An aspartate at the start of a β-strand, with a glutamate beside it, marks this site on molybdenum cofactor cytidylyltransferase from Planctomycetota. A 63-residue minibinder pairs its first strand with the target's strands and lays a helix against these two acids. All structures and changes in binding described here come from computation, not experiment.

Target sequence: MRMGSAKLLLPWGDGLLIDQVLGVWADSMVDEIVVVVRKEDRELSDACRRHPVRLVHPNVDPQDMKASVQWGLREIETVFNPIDRDRCFIAPADLPNLSCAIIDRLIRTESDASTIVVPRFGDRQGHPVLLPWPLTAAVFQLGAGEGVDQVVKRHPKRCVSFPAGQRVTDVDTPEQYERLRRNTGEAE

Starting binder: MLALIRIQIDLMSEEERERREAKKAFYRLLRKIEKELNVKVLYWDYFKEDGKWKLIYWVKPKN

The predicted pose of the binder on its target:
């Protein structure tokens, strides 16, 4: 059974799953963190505000992840006015086993303005993906039923290899939540 | 929900670099305060005044 967006408020260590996720991003080399949250999700918004993030509340509830990303990208453009050499991570918020080591290694990987940096865990490509800022325009050109994975598929990639055991996974079921919580050492 | 991150800072002004450094340092301090004093931070902000970066925050006891 899938847990939906409420999973971000599940317990994790001394806080919530979202606290673990945003704490990792905040401790990494990234400069600004933008989180897209529905206006009505007040508890999630309050949890996010404990971290150094900028919240985006869409005027129209996003129907899919593509729409959420588009709202986030518009805010980034308006507020931060990125330049062509800037790069932008796109990631779901439910990756509690993502680490600063993974994020920072991706940041330190050089790439040109046409190449997406992606992690490879063993033989599987994964999250997060790092786009040069000009390529984020491709997200707005996706057709119906197409996701951000199609942008990654259609553009040159620089793969960064990690051991298969470090694979970053989302939390979709109660069983995955309990397994990931135990495996990430939340008990000690 | 999705977290989006900007990462290139080589062309930003010196004051913007100082602001980002202060933000990171203050966030780390707040997490240390939470742990050492067993409190939960409810609100925080930071700003520059008289050439110095300053932190304000509000806490409550944990439990």
């Amino acid at each position: 059974m899938r847990m939906g967006s409420a999973k971000l408020l599940l317990p994790w260590g001394d806080g919530l799953l979202i606290d673990q996720v945003l704490g990792v991003w905040a401790d990494s080399m990234v400069d600004e963190i933008v989180v897209v949250v529905r206006k009505e999700d007040r508890e999630l918004s309050d949890a996010c505000r404990r971290h150094p993030v900028r919240l985006v509340h869409p005027n129209v509830d996003p129907q899919d992840m593509k729409a959420s990303v588009q709202w986030g990208l518009r805010e980034i453009e308006t507020v931060f006015n990125p330049i062509d050499r800037d790069r932008c991570f796109i990631a779901p918020a439910d990756l509690p086993n993502l680490s600063c080591a993974i994020i920072d290694r991706l940041i330190r990987t050089e790439s040109d303005a046409s190449t997406i940096v992606v992690p490879r865990f063993g033989d599987r490509q994964g999250h997060p993906v790092l786009l040069p800022w000009p390529l984020t325009a491709a997200v707005f050109q996706l057709g119906a039923g197409e996701g951000v994975d199609q942008v990654v598929k259609r553009h040159p990639k620089r793969c960064v290899s990690f051991p298969a055991g470090q694979r970053v996974t989302d939390v979709d079921t109660p069983e995955q939540y309990e397994r990931l919580r135990r495996n990430t050492g939340e008990a000690e | 929900m999705l977290a989006l991150i900007r990462i290139q800072i080589d062309l930003m002004s010196e004051e913007e670099r100082e602001r980002r450094e202060a933000k990171k340092a203050f966030y780390r301090l707040l997490r240390k305060i939470e742990k050492e004093l067993n409190v939960k931070v409810l609100y925080w902000d930071y700003f520059k005044e008289d050439g110095k970066w300053k932190l304000i925050y509000w806490v409550k006891p944990k439990n």

Each design makes one or two swaps in the reference, the best binder so far.

## L4E/R31E

What happens when L4E/R31E puts acids in the binder's first strand and helix? Predicted affinity is far lower. Binder L4 lies against target G72, L73, I76 and I90, and binder R31 pairs with target D27, but the variant cannot be placed reliably. A buried charge and repulsion are both plausible causes.

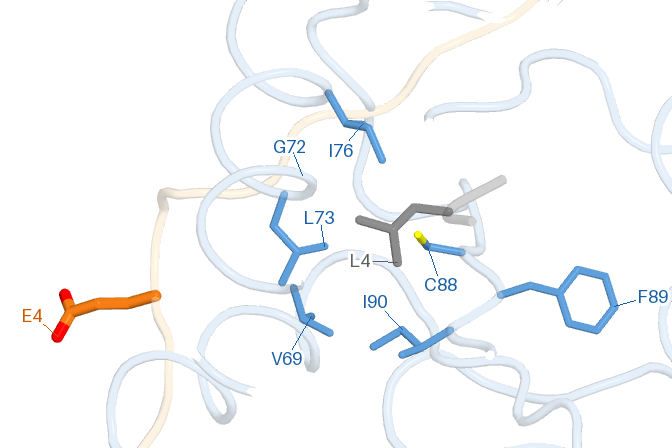
L4E overlaid on the earlier pose near target G72, L73, I76 and I90, with the old side chain gray, the new one orange and target residues blue. These views use one predicted model apiece and draw its polar contacts as dashes; the description keeps to bonds found in a majority of the models.

## R20I

How does R20I, on the binder's helix, fare? It comes out ahead in the prediction and becomes the reference. Isoleucine still touches target D31 but gives up the salt bridge to target E32. Binder R19 and K23 also pair with that glutamate, so a third bridge may be dispensable.

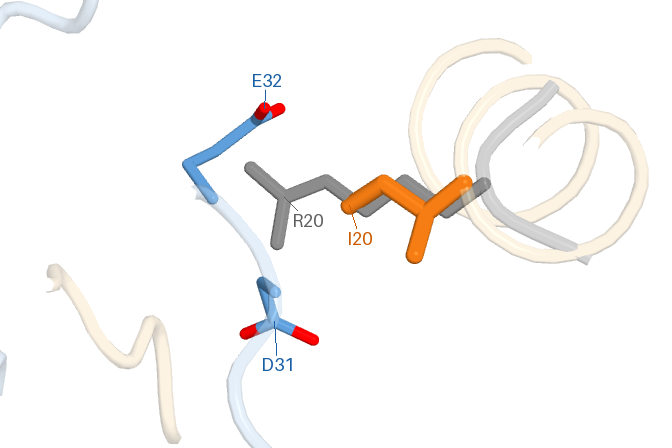
R20I beside target D31 and E32.

## Q8D/I9K

What does Q8D/I9K do in the loop after the first strand? Predicted affinity is much higher, and both swaps are kept. Backbone hydrogen bonds to target D31 and D86 give way to salt bridges, binder D8 with target R85 and binder K9 with target D31. The pose also shifts, so binder L2 pairs with target V34 instead of V36. Matched charges probably help, though neither swap can be credited alone.

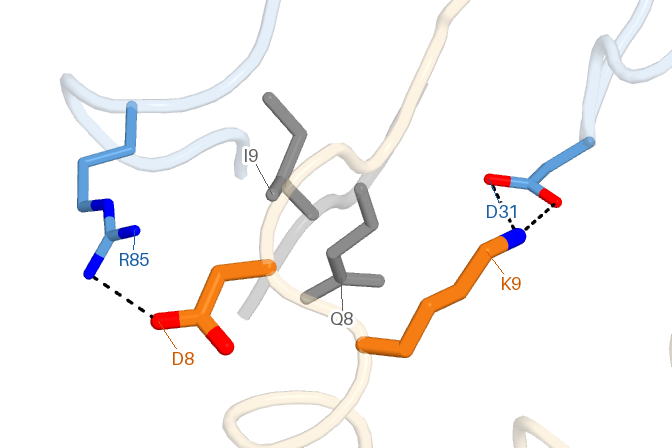
Q8D/I9K near target D31 and R85, with the old binder overlaid on the new pose.

## R6Q

Does the loop tolerate R6Q? This design falls behind in the prediction. Arginine forms a salt bridge with target D86 and a hydrogen bond to the backbone of target F80. Glutamine instead meets target R87 and I107, and binder M1 and L2 lose backbone pairings, suggesting that the arginine helps seat the strand.

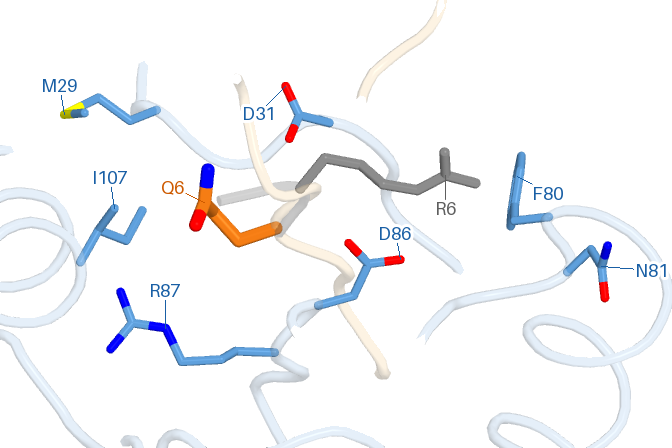
R6Q among target F80, D86, R87 and I107.

## I7E

And if I7E adds an acid to the same loop? Predicted affinity is higher, making this the reference. Isoleucine only grazes target R85, D86 and R87. Glutamate rests against the first two, makes a backbone hydrogen bond to D86 and forms a salt bridge with R87, apparently a better match for this charged stretch.

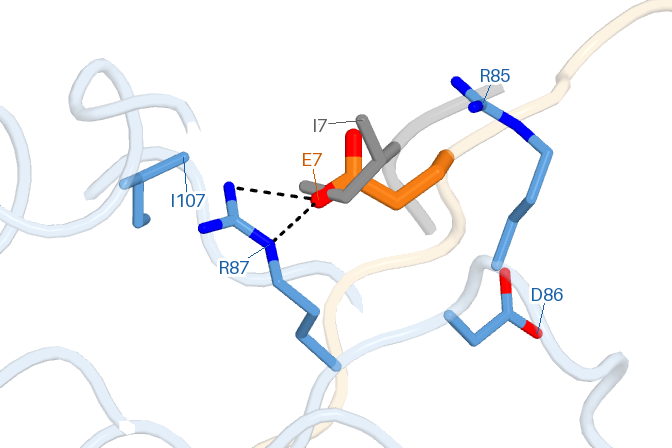
I7E beside target R85, D86 and R87.

## A3I/K23R

What follows from enlarging strand and helix residues with A3I/K23R? The pair comes out behind in the prediction. Arginine keeps lysine's contacts, while isoleucine adds target I33 to alanine's partners W25, V30 and F89. Contacts at binder M1 and L2 rearrange, which may reflect crowding, but the two effects cannot be separated.

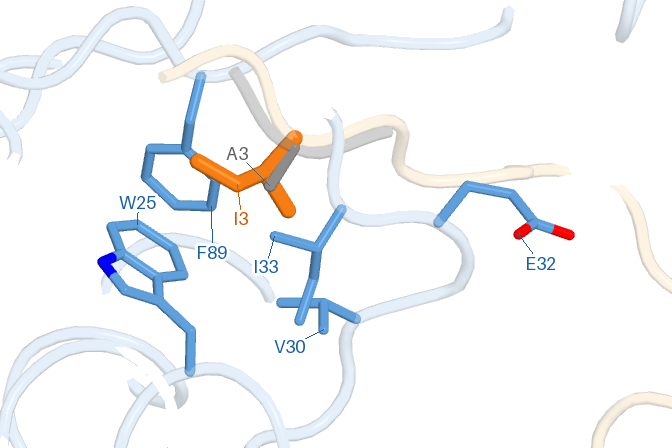
A3I among target W25, V30, I33 and F89.

## R19N/K24M

How does the helix respond to R19N/K24M? Predicted affinity drops. Binder position 19 loses its salt bridge to target E32, and position 24 trades bonds to target V30 and D31 for contact with target P52. Binder R6 also loses its bridge to target D86. Weaker charge pairing overall is a likely explanation.

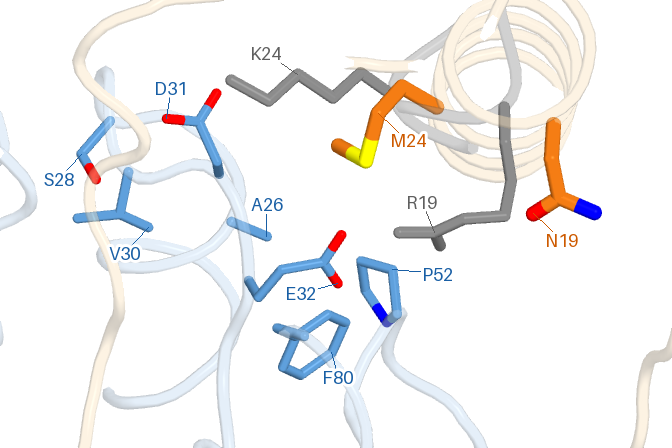
R19N/K24M near target V30, D31, E32 and P52.

## W44N

What does W44N change on the binder's second strand? It lowers predicted affinity. Tryptophan covers target R50, H51 and P52 and hydrogen-bonds to the backbone of target R49 and R50. Asparagine hardly reaches this patch, presumably because it is too small.

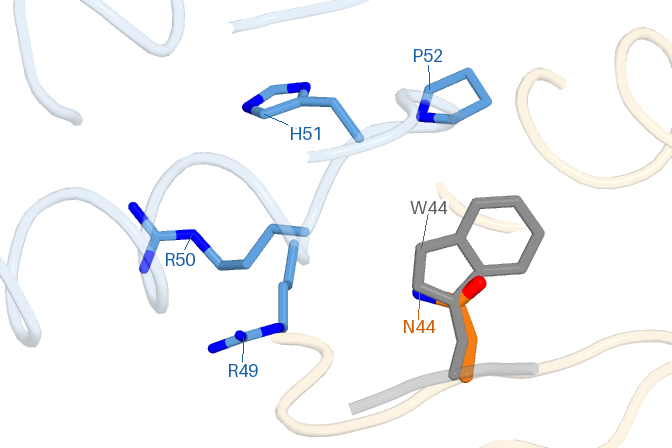
W44N beside target R49, R50, H51 and P52.

## I5F/W44E

Where does I5F/W44E, with a swap in each of these strands, rank? It lands far behind in the prediction. Phenylalanine keeps target I107 but exchanges target V30 and F89 for M29. Glutamate holds none of tryptophan's contacts. Given W44N, losing the tryptophan probably contributes, while phenylalanine's share is unknown.

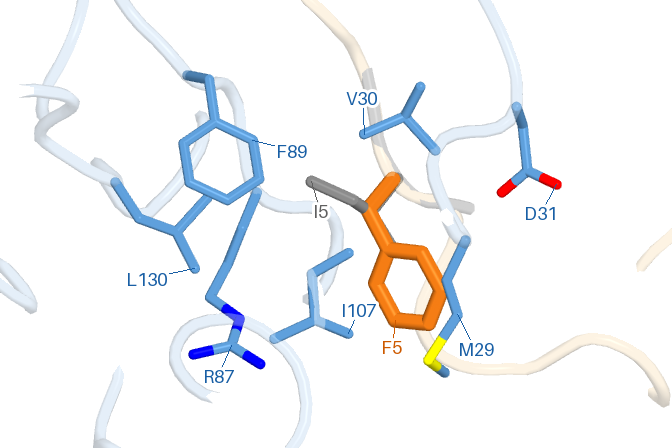
I5F among target M29, V30, F89 and I107.

## E7W

Is E7W an advantage in the loop? No, predicted affinity is lower. Tryptophan still touches target R85 and keeps the backbone hydrogen bond to target D86, but cannot form the salt bridge to target R87. Binder D8 loses its bridge too, so added bulk seems a poor substitute for charge here.

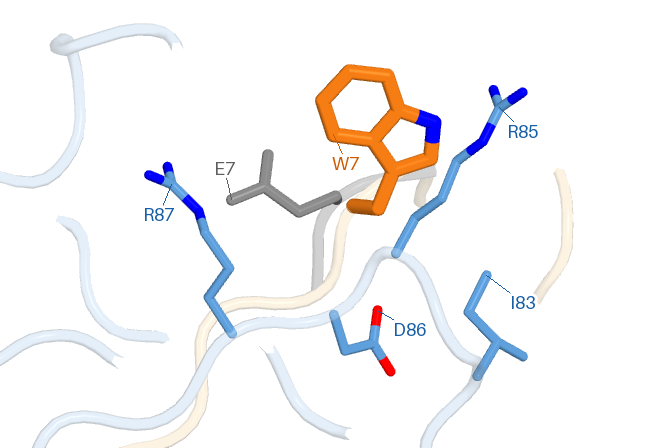
E7W near target R85, D86 and R87.

## K23M

What comes of removing one helix charge with K23M? Predicted affinity is about the same, and the reference stays. Methionine keeps contact with target P52 but loses the bonds to target D31 and E32. Binder R19 may supply enough positive charge for that glutamate.

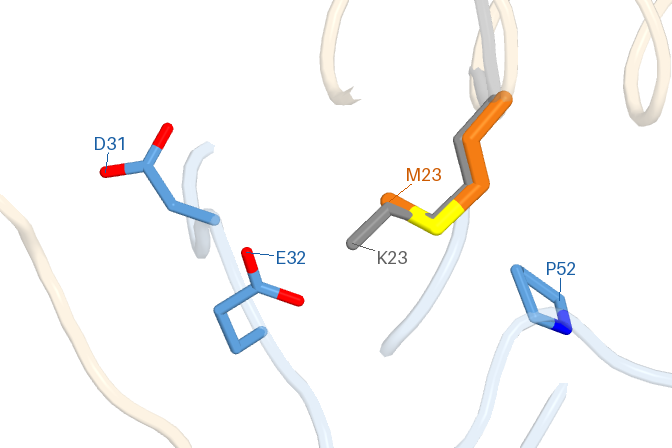
K23M beside target D31, E32 and P52.

## I5K

Can the first strand take a charge through I5K? The design runs about level in the prediction and is not kept. Lysine leaves target V30 and F89, touches target M29 and I107, and bridges to target D31, while binder D8 loses its bridge to target R85. The gains and losses may cancel.

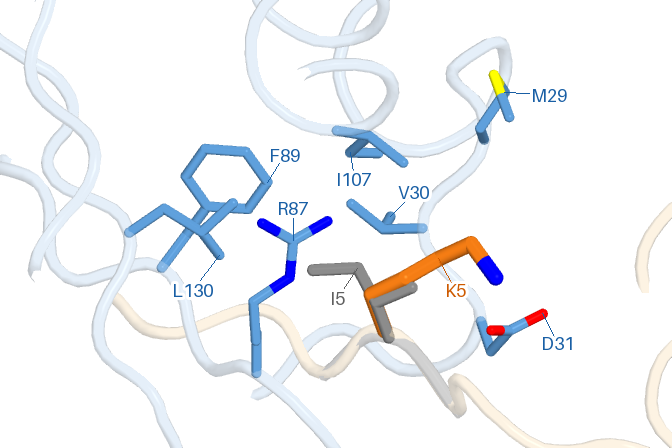
I5K among target M29, D31, F89 and I107.

## L2W

How does L2W suit the start of that strand? It trails the reference in the prediction. Tryptophan retains leucine's contacts with target V34, G72, L73, I76 and C88, and adds target S68 and V69. The contacts do not explain the decline, though the large ring may fit awkwardly.

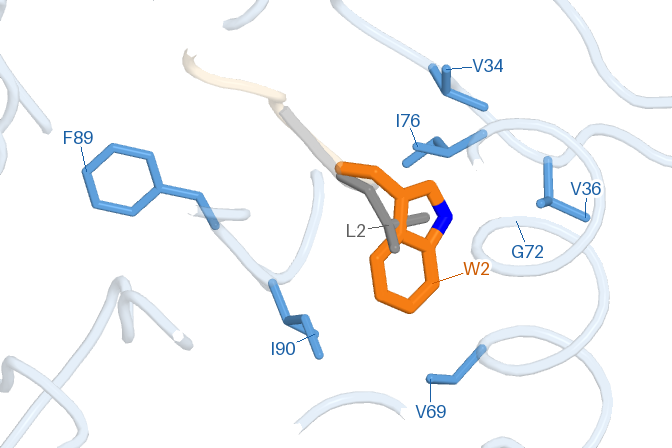
L2W among target V34, V69, G72 and I76.

## I20R/K23L

What if I20R/K23L moves a positive charge along the helix? Predicted affinity falls sharply. Arginine bridges to target D31 and E32, while leucine loses lysine's bonds to them and keeps only target P52. Binder K40 also leaves target R50. The R20I and K23M results cast suspicion on the arginine, but leucine is untested alone, and the contacts do not account for so large a drop.

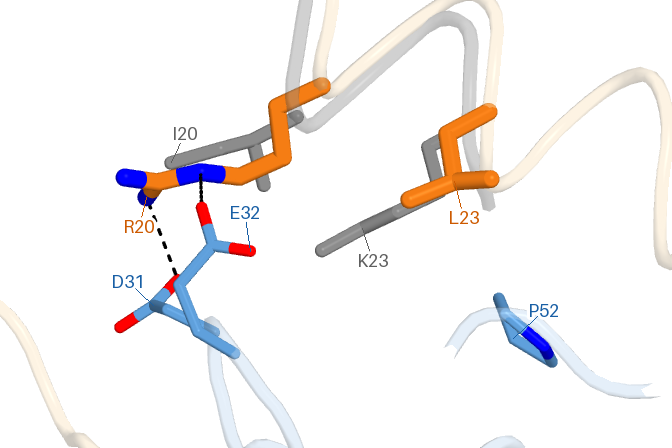
I20R/K23L beside target D31, E32 and P52.

## K24Q

Does K24Q, also on the helix, make a difference? Predicted affinity is essentially unchanged, so the reference stands. Lysine bonds to the backbone of target V30 and bridges to target D31, whereas glutamine only brushes them. Those bonds appear dispensable, perhaps because binder K9 also pairs with that aspartate.

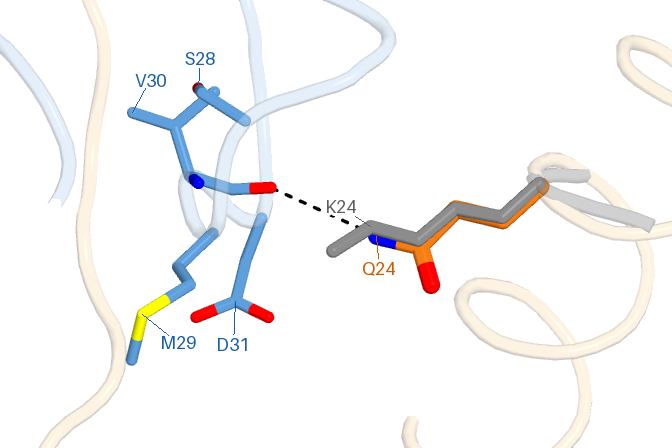
K24Q near target V30 and D31.

## What the target wants

The best design carries I7E/Q8D/I9K/R20I and comes out far ahead of the start in the prediction, with a confidently modelled interface.

Final binder: MLALIREDKDLMSEEERERIEAKKAFYRLLRKIEKELNVKVLYWDYFKEDGKWKLIYWVKPKN

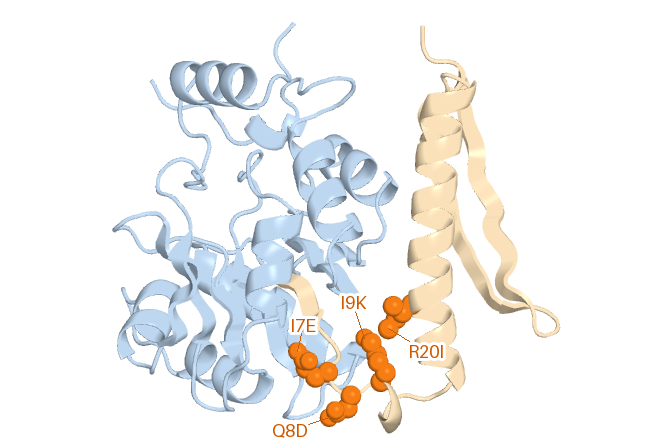
The final complex, with the target pale blue, the binder pale orange and side chains that differ from the start as orange spheres.

The predictions favor a binder whose first five residues pair with the target's backbone and offer modestly sized nonpolar side chains. Binder L2 sits against target L73 and I76, and binder A3 against target W25 and F89. Position 5 accepts lysine as well as isoleucine.

In the following loop, they favor complementary charges: binder R6, E7, D8 and K9 meet target D86, R87, R85 and D31, respectively. On the helix, isoleucine is preferred to arginine at position 20, and some positive charge facing target D31 and E32 seems useful, although K23M and K24Q are each tolerated. Binder position 44 does best with a broad aromatic ring over target R50, H51 and P52.

The predictions argue against replacing binder W44 with a small polar residue, removing the charge at binder position 6 or 7, or putting tryptophan at position 2. They also disfavor L4E/R31E, A3I/K23R, R19N/K24M, I5F/W44E and I20R/K23L as pairs. Extra contacts or salt bridges alone do not guarantee higher predicted affinity.